Substitutions in a minibinder against a Pseudonocardia protein

The starting design is an 81-residue minibinder with three helices. It lays its third helix against the target, an Activator of Hsp90 ATPase homologue 1/2-like C-terminal domain-containing protein from Pseudonocardia.

Target sequence: MTATPGTVTRDPDGRARLTFRRTFPEPVDDVWSAITDPGRCARWFGTWTGDARPGGTVRLSLTSDEDGGGPPSDARIVVCEPPHELAVEIAEESGPPWELAVSLTPDPPSGTVLVFEHVLPDGFSPADAGPGWHWYLDRLAATLSDSAMPDWEETLAANGPHYPR

Starting design: SEEKKKREELKAELEKVYEEVLEEIRKKRKKEGKEKYTLEEMWKIFYKRMKKVVKKSDVKNYFFIKQLENKFYKRLKKALQ

In silico complex, binder last:
């Protein structure tokens, strides 16, 4: 069974919003740690250093493997309310920053509901980011369950057609 | 598939560009000293050329391109140690 695909809606300003809803058997604090602890985050998403307080900036290097290693980008912390809310803006050289948000709430009796959102800049197609976020969220799940990382090509083939251009 | 062919052609083109840029960087470092060419400065040189190649390729999958960026960045970092 593959994880639930993301959905695409429109914000009042006309921008597309890509939303993923996932459930995990792990408690909220554990999922929060997997997202925000530098050592854990590095396993599925990227390495970061810097000032993680609201208004602060971190240097983020995305990864496709167990180590970080890509070129760093600035990510500004907009909201950080542990263990429930994180919103960041990741700088992009060729466009406006990426506006990302994660919320975590309990999924009784002891699990977590994660909602991840990416507000897409004008002209950015959901098809160009959706499968990648699907893949990264599957990687998050793998780190929480200590299981094998998902394959990129398999994820793209299974989930790519779901996301409209 | 057509998209897979485009991705493979992009990879091959970027391998050529990477080797050209790496040779240019090595010559500059030998002449001017290693301390004058940081990894970030040299990455900007390669990245600028990579962006042009990616645009011509019409490959649009953002995270596939990010994976290529990560690959070449890590190789450049290792080659300059």
């Amino acid at each position: 069974m593959t994880a639930t695909p993301g959905t695409v809606t429109r914000d009042p300003d006309g921008r597309a919003r890509l939303t993923f809803r996932r459930t995990f058997p792990e408690p909220v604090d554990d999922v929060w740690s997997a997202i925000t602890d530098p050592g854990r985050c590095a396993r599925w998403f990227g390495t970061w250093t810097g000032d993680a307080r609201p208004g602060g900036t971190v240097r983020l290097s995305l990864t496709s493997d167990e180590d970080g290693g890509g070129p760093p980008s600035d990510a500004r912390i907009v909201v950080c309310e542990p263990p429930h809310e994180l919103a960041v803006e990741i700088a992009e050289e060729s466009g406006p920053p990426w506006e990302l948000a994660v919320s975590l709430t309990p999924d009784p009796p002891s699990g977590t509901v994660l909602v991840f959102e990416h507000v897409l800049p004008d002209g950015f197609s959901p098809a160009d980011a959706g499968p990648g976020w699907h893949w990264y969220l599957d990687r998050l799940a793998a780190t929480l369950s200590d299981s094998a990382m998902p394959d990129w090509e398999e994820t793209l083939a299974a989930n790519g057609p779901h996301y409209p251009r | 598939s057509e998209e897979k062919k485009k991705r493979e052609e992009l990879k091959a083109e970027l391998e050529k560009v990477y080797e050209e840029v790496l040779e240019e960087i090595r010559k500059k470092r030998k002449k001017e000293g290693k301390e004058k060419y940081t990894l970030e400065e040299m990455w900007k040189i390669f990245y600028k050329r990579m962006k042009k190649v990616v645009k011509k390729s019409d490959v649009k999958n953002y995270f596939f391109i990010k994976q290529l960026e990560n690959k070449f960045y890590k190789r450049l970092k290792k080659a300059l140690q």

On that helix, binder Tyr62 and Phe63 meet an aromatic patch that includes target Trp98, Phe124, Trp133, Tyr136 and Trp152. Farther along, binder Asn70, Tyr73 and Lys74 follow a glycine-rich target loop, while the first two helices add scattered contacts. Every structure here is predicted, and every effect comes from comparing computed interfaces, not from measurement. Each variant is made from the working design, the best so far, and judged against it.

The first variant is Lys66Tyr, at a third-helix lysine with no consistent target contact. The result is predicted to be a far looser binder than the starting design. It cannot be placed reliably on the target, so contacts offer no explanation, though a rigid ring may not fit where a flexible lysine does.

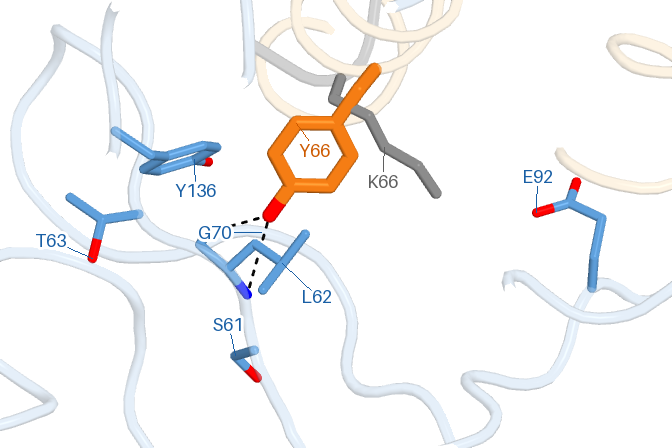
Lys66Tyr near target Leu62, Glu92 and Tyr136, with the old side chain gray, the new one orange and target residues blue. Throughout, dashed lines are the polar contacts of just the one model drawn; the text counts only contacts that most of the models share.

Tyr73Leu replaces a third-helix ring that lies against target Gly69, Gly70 and Pro71. This variant shows a large loss of predicted affinity, and its position on the target becomes uncertain. Glycines leave the backbone exposed and proline stacks well with aromatics, so a flat ring probably suits this loop better than a branched leucine.

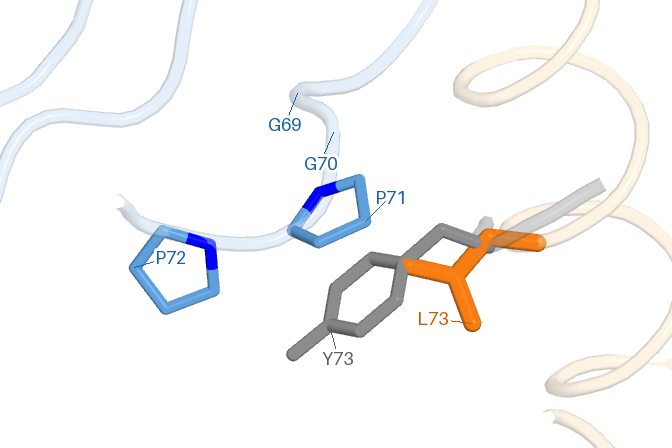
Tyr73Leu beside target Gly69, Gly70, Pro71 and Pro72.

Lys51Gly removes a second-helix side chain that has no regular partner on the target. It yields a binder predicted to be about equivalent to the working design, and is not kept. Glycine finds no partner either, suggesting that the lysine contributes little.

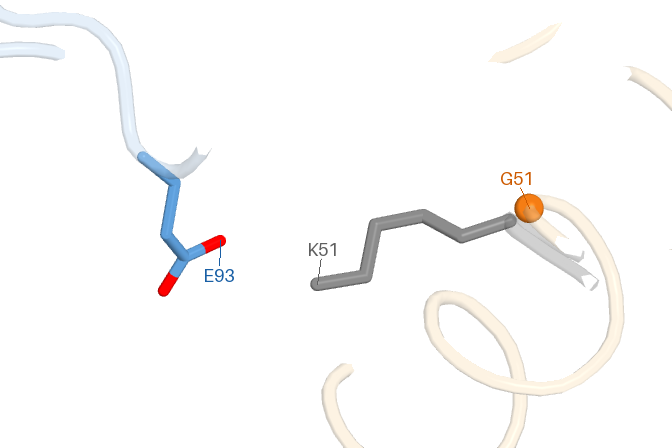
Lys51Gly with target Glu93.

Tyr62Ile changes a residue that hydrogen-bonds to target Glu92, touches Trp98 and Phe124, and shares a backbone hydrogen bond with Asp128. The substitution seems to help predicted binding, and this variant becomes the working design. Isoleucine gives up Glu92, keeps the other contacts and adds target Ala129. Binder Lys66 now forms a salt bridge with Glu92 and leans on Trp98, while binder Lys74 gains contact with target Asp67. The smaller hydrophobic side chain may fit the patch better while freeing Glu92 for Lys66.

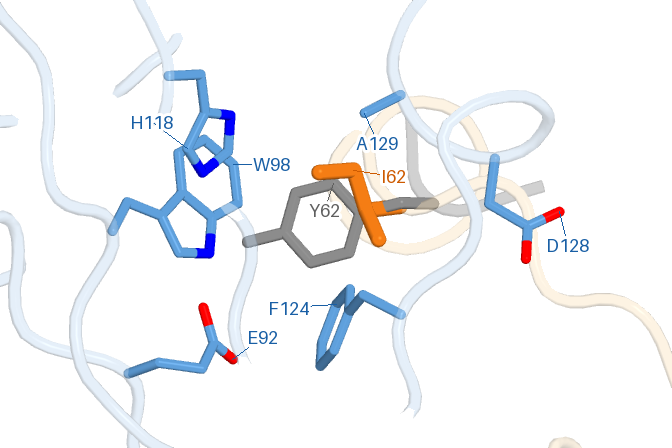
Tyr62Ile among target Glu92, Trp98, Phe124, Asp128 and Ala129.

The next variant combines Lys4Ala, Ile62Tyr and Leu76Phe. Binder Lys4, on the first helix, grazes target Glu153, Ile62 sits in the aromatic patch, and Leu76, on the third helix, has no lasting contact. The prediction places this variant far below the working design. Tyr62 regains target Glu92 but loses Ala129, and neither Ala4 nor Phe76 engages the target. Binder Gln67 picks up target Trp135, but binder Arg7 loses its salt bridge to Glu153 and binder Asn61 leaves Trp152. Restoring tyrosine probably accounts for some of the drop, but the three effects cannot be separated.

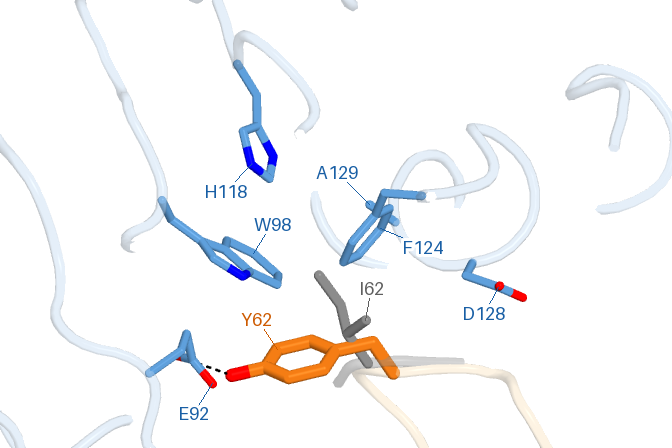
Ile62Tyr with target Glu92, Trp98, Phe124 and Ala129.

Tyr47Trp, Lys60Leu and Glu69Arg also come together. Binder Tyr47, on the second helix, touches target Glu93 and hydrogen-bonds to Ser94. Binder Lys60, in a loop, touches target Asp128 near the like-charged Arg165, and binder Glu69, on the third helix, lies near target Glu92. The resulting binder is predicted to be far looser, with no dependable placement. Removing two like-charge pairings looks helpful on paper, and there are no contacts to show which substitution does the harm.

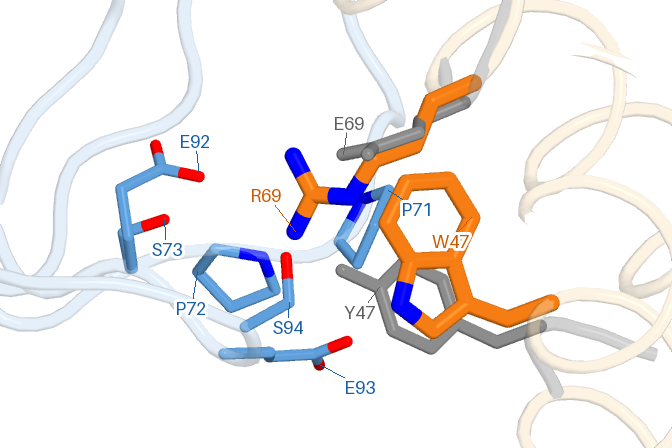
Glu69Arg and Tyr47Trp near target Pro71, Glu92, Glu93 and Ser94.

Asn70His alters a third-helix residue that hydrogen-bonds to the backbone of target Leu62 and rests on Gly70. The variant brings a loss of predicted affinity. Histidine bonds to target Ser64 instead and touches Thr63 and Gly70, while binder Arg7 and Asn61 again lose their partners. With these neighbors, the new hydrogen bond apparently does not repay what is given up.

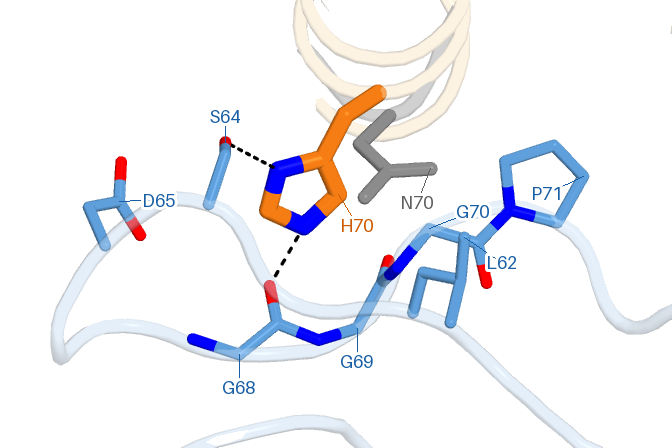
Asn70His beside target Leu62, Ser64 and Gly70.

Gln67Glu, Asn70Thr and Lys74Leu all fall on the third helix. Binder Gln67 touches target Trp152, binder Asn70 bonds to target Leu62, and binder Lys74 makes a salt bridge with target Asp67 and a hydrogen bond to the Gly68 backbone. Together they yield a binder predicted to be looser. Glu67 and Leu74 only skim the target loop, Thr70 keeps just Gly70, and binder Phe63 loses target Trp152. Shedding polar bonds and becoming more negative beside an acidic loop is a plausible cause, though no single substitution can be blamed.

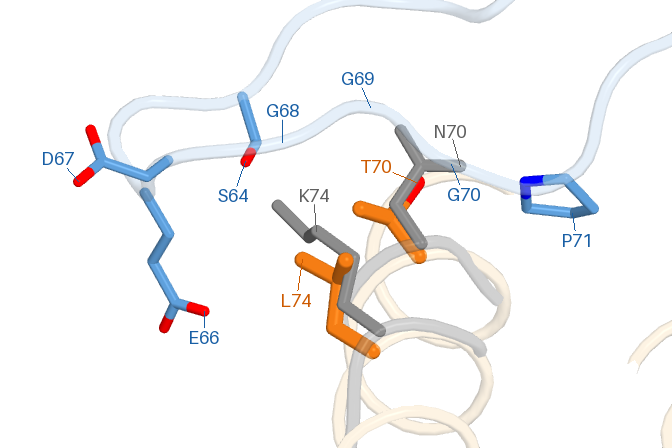
Asn70Thr and Lys74Leu along target Asp67, Gly68, Gly69 and Gly70.

Phe63Tyr adds a hydroxyl to a ring surrounded by target Trp98, Ala129, Gly132, Trp133, Tyr136 and Trp152. It seems to hurt predicted binding badly. The tyrosine loses Trp98, Ala129 and Trp133 and meets target Trp135, and the contacts of binder Arg7 and Asn61 disappear. This largely nonpolar pocket probably lacks the room or the hydrogen-bond partner that a buried hydroxyl needs.

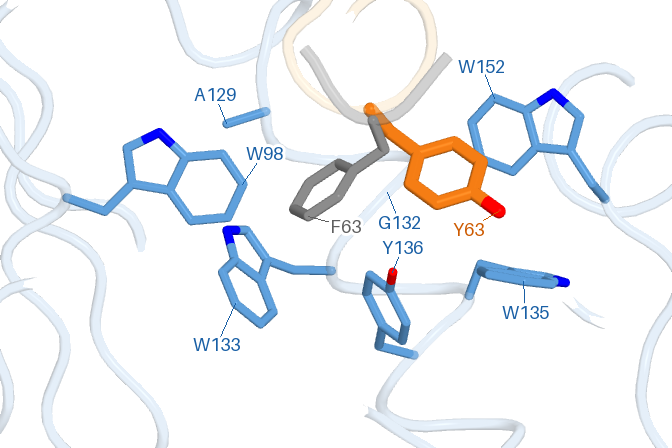
Phe63Tyr among target Trp98, Trp133, Trp135, Tyr136 and Trp152.

Trp43Tyr shrinks a second-helix aromatic that rests on target Pro71. Its computed binding is about level with the working design, so tryptophan stays. Tyrosine holds the same contact, and binder Glu3 gains a salt bridge with target Arg165. Either ring seems able to cover the proline.

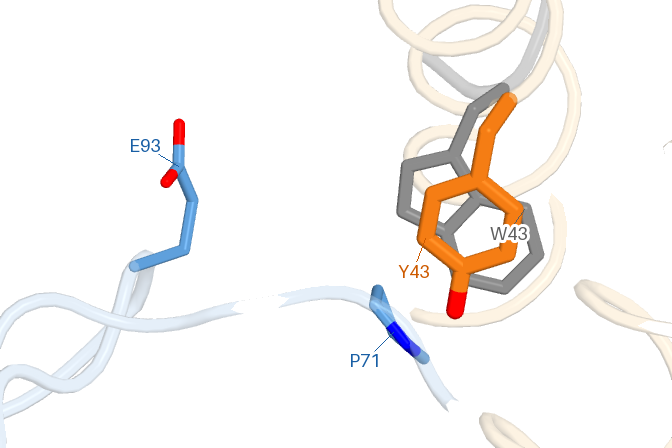
Trp43Tyr with target Pro71 and Glu93.

Tyr47Leu removes the ring that touches target Glu93 and bonds to Ser94. The result is predicted to bind about as tightly as the working design, and is not carried forward. Leucine only brushes Glu93, and binder Lys74 loses some contact with target Asp67. The tyrosine's hydrogen bond appears to be worth little, as is common where water can take its place.

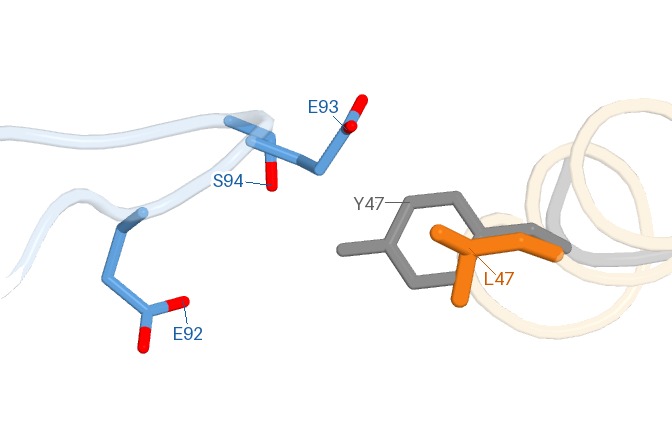
Tyr47Leu beside target Glu92, Glu93 and Ser94.

Tyr18Phe, Ile45Ala and Ile62Tyr join two positions without stable target contacts, on the first and second helices, to the isoleucine in the aromatic patch. This variant loses predicted affinity. Phe18 and Ala45 remain out of contact, Tyr62 bonds to target Glu92 again, and binder Lys66 comes off target Trp98. This fits a preference for isoleucine at position 62, although the other two substitutions could affect the binder's own fold.

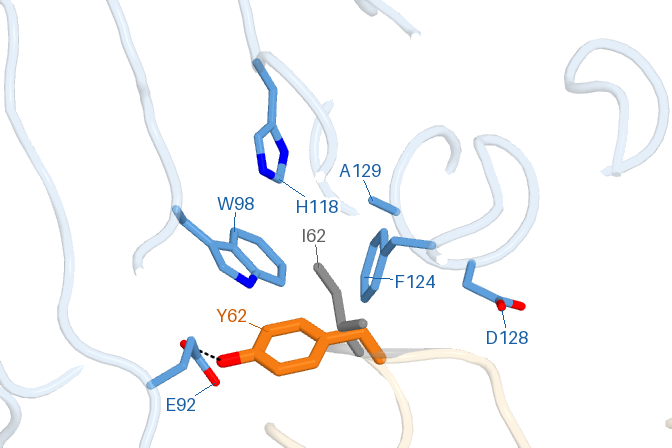
Ile62Tyr near target Glu92, Trp98, Phe124 and Asp128.

Ile62Phe puts a ring with no hydroxyl where isoleucine meets target Trp98, Phe124, Asp128 and Ala129. It yields a looser binder in the prediction. Phenylalanine keeps the two aromatic partners but loses Ala129 and the backbone bond to Asp128, while binder Gln67 gains a hydrogen bond to target Trp152. Since both tyrosine and phenylalanine trail isoleucine, size and shape probably matter more here than the hydroxyl.

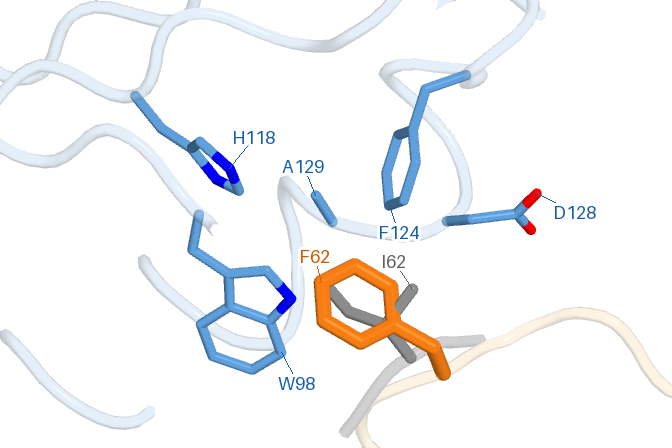
Ile62Phe among target Trp98, His118, Phe124, Asp128 and Ala129.

Arg7Lys changes the first-helix residue that forms a salt bridge with target Glu153. It seems not to matter for predicted binding, and arginine stays. Lysine makes no persistent contact. In the binder's loop, Lys60 gains target Gly123 and Phe124, and binder Asn61 trades target Trp152 for the Ala127 backbone. Either the salt bridge adds little or these new contacts offset its loss.

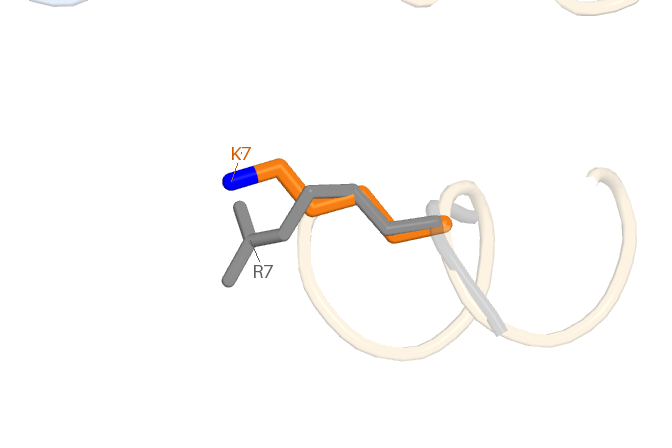
Arg7Lys, with the old binder laid onto the new pose and no target residue close enough to draw.

Lys51Val, Gln67Arg and Asn70His change three binder residues that, respectively, graze target Ser94, touch Trp152 and bond to the Leu62 backbone. The prediction places this variant far above the working design, and all three substitutions are kept. Val51 rests against target Glu93 and Ser94. Arg67 retains Trp152 and hydrogen-bonds to the backbone of target Ser64, while His70 also bonds to Ser64 and lies along Thr63, Gly69 and Gly70. Binder Lys55, Lys60 and Asn61 gain target Ser94, Phe124 and Ala127, respectively. The Arg7 salt bridge, the Asn61 contact with Trp152 and some Lys74 contact with Asp67 are lost. Because Asn70His alone is unfavorable, its effect probably depends on its companions. Arg67 and His70 may hold Ser64 jointly, but no variant separates that from the effect of Val51.

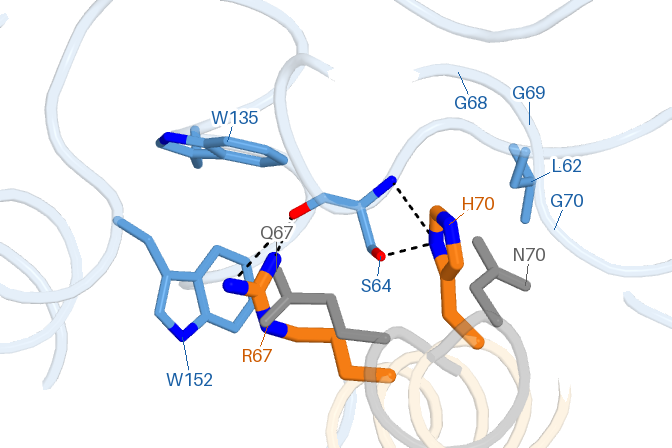
Asn70His and Gln67Arg near target Ser64, Gly69, Gly70 and Trp152.

This variant is the best design overall, carrying Lys51Val, Tyr62Ile, Gln67Arg and Asn70His. Its interface is modelled with confidence, and it is predicted to bind far better than the start.

Final design: SEEKKKREELKAELEKVYEEVLEEIRKKRKKEGKEKYTLEEMWKIFYKRMVKVVKKSDVKNIFFIKRLEHKFYKRLKKALQ

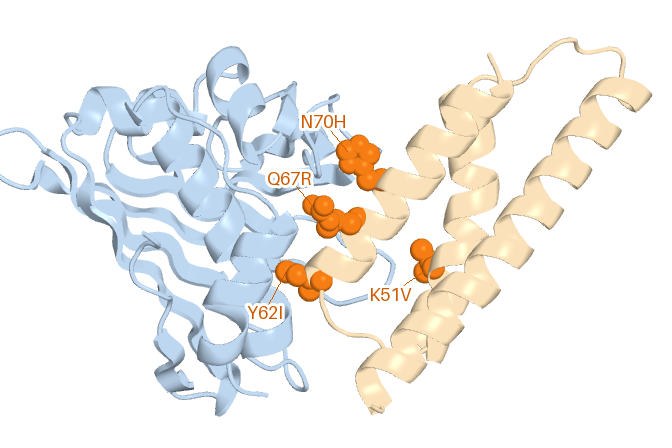
The whole final complex, with the target pale blue, the binder pale orange and side chains that differ from the start as orange spheres.

The predictions favor a binder whose third helix engages both the target's aromatic patch and its glycine-rich loop. At the patch, they favor phenylalanine at binder position 63, a compact hydrophobic isoleucine at 62, and a flexible, positive lysine at 66 to reach target Glu92. Along the loop, they favor an aromatic ring at binder position 73, and arginine at 67 with histidine at 70, taken as a set with valine at 51. A lysine at 74 probably helps by pairing with target Asp65 and Asp67. Binder positions 7, 43 and 47 tolerate the single substitutions tried there. The changes to avoid, on these predictions, are a hydroxyl on the ring at 63, an aromatic at 62, tyrosine at 66, leucine at 73, and histidine at 70 on its own.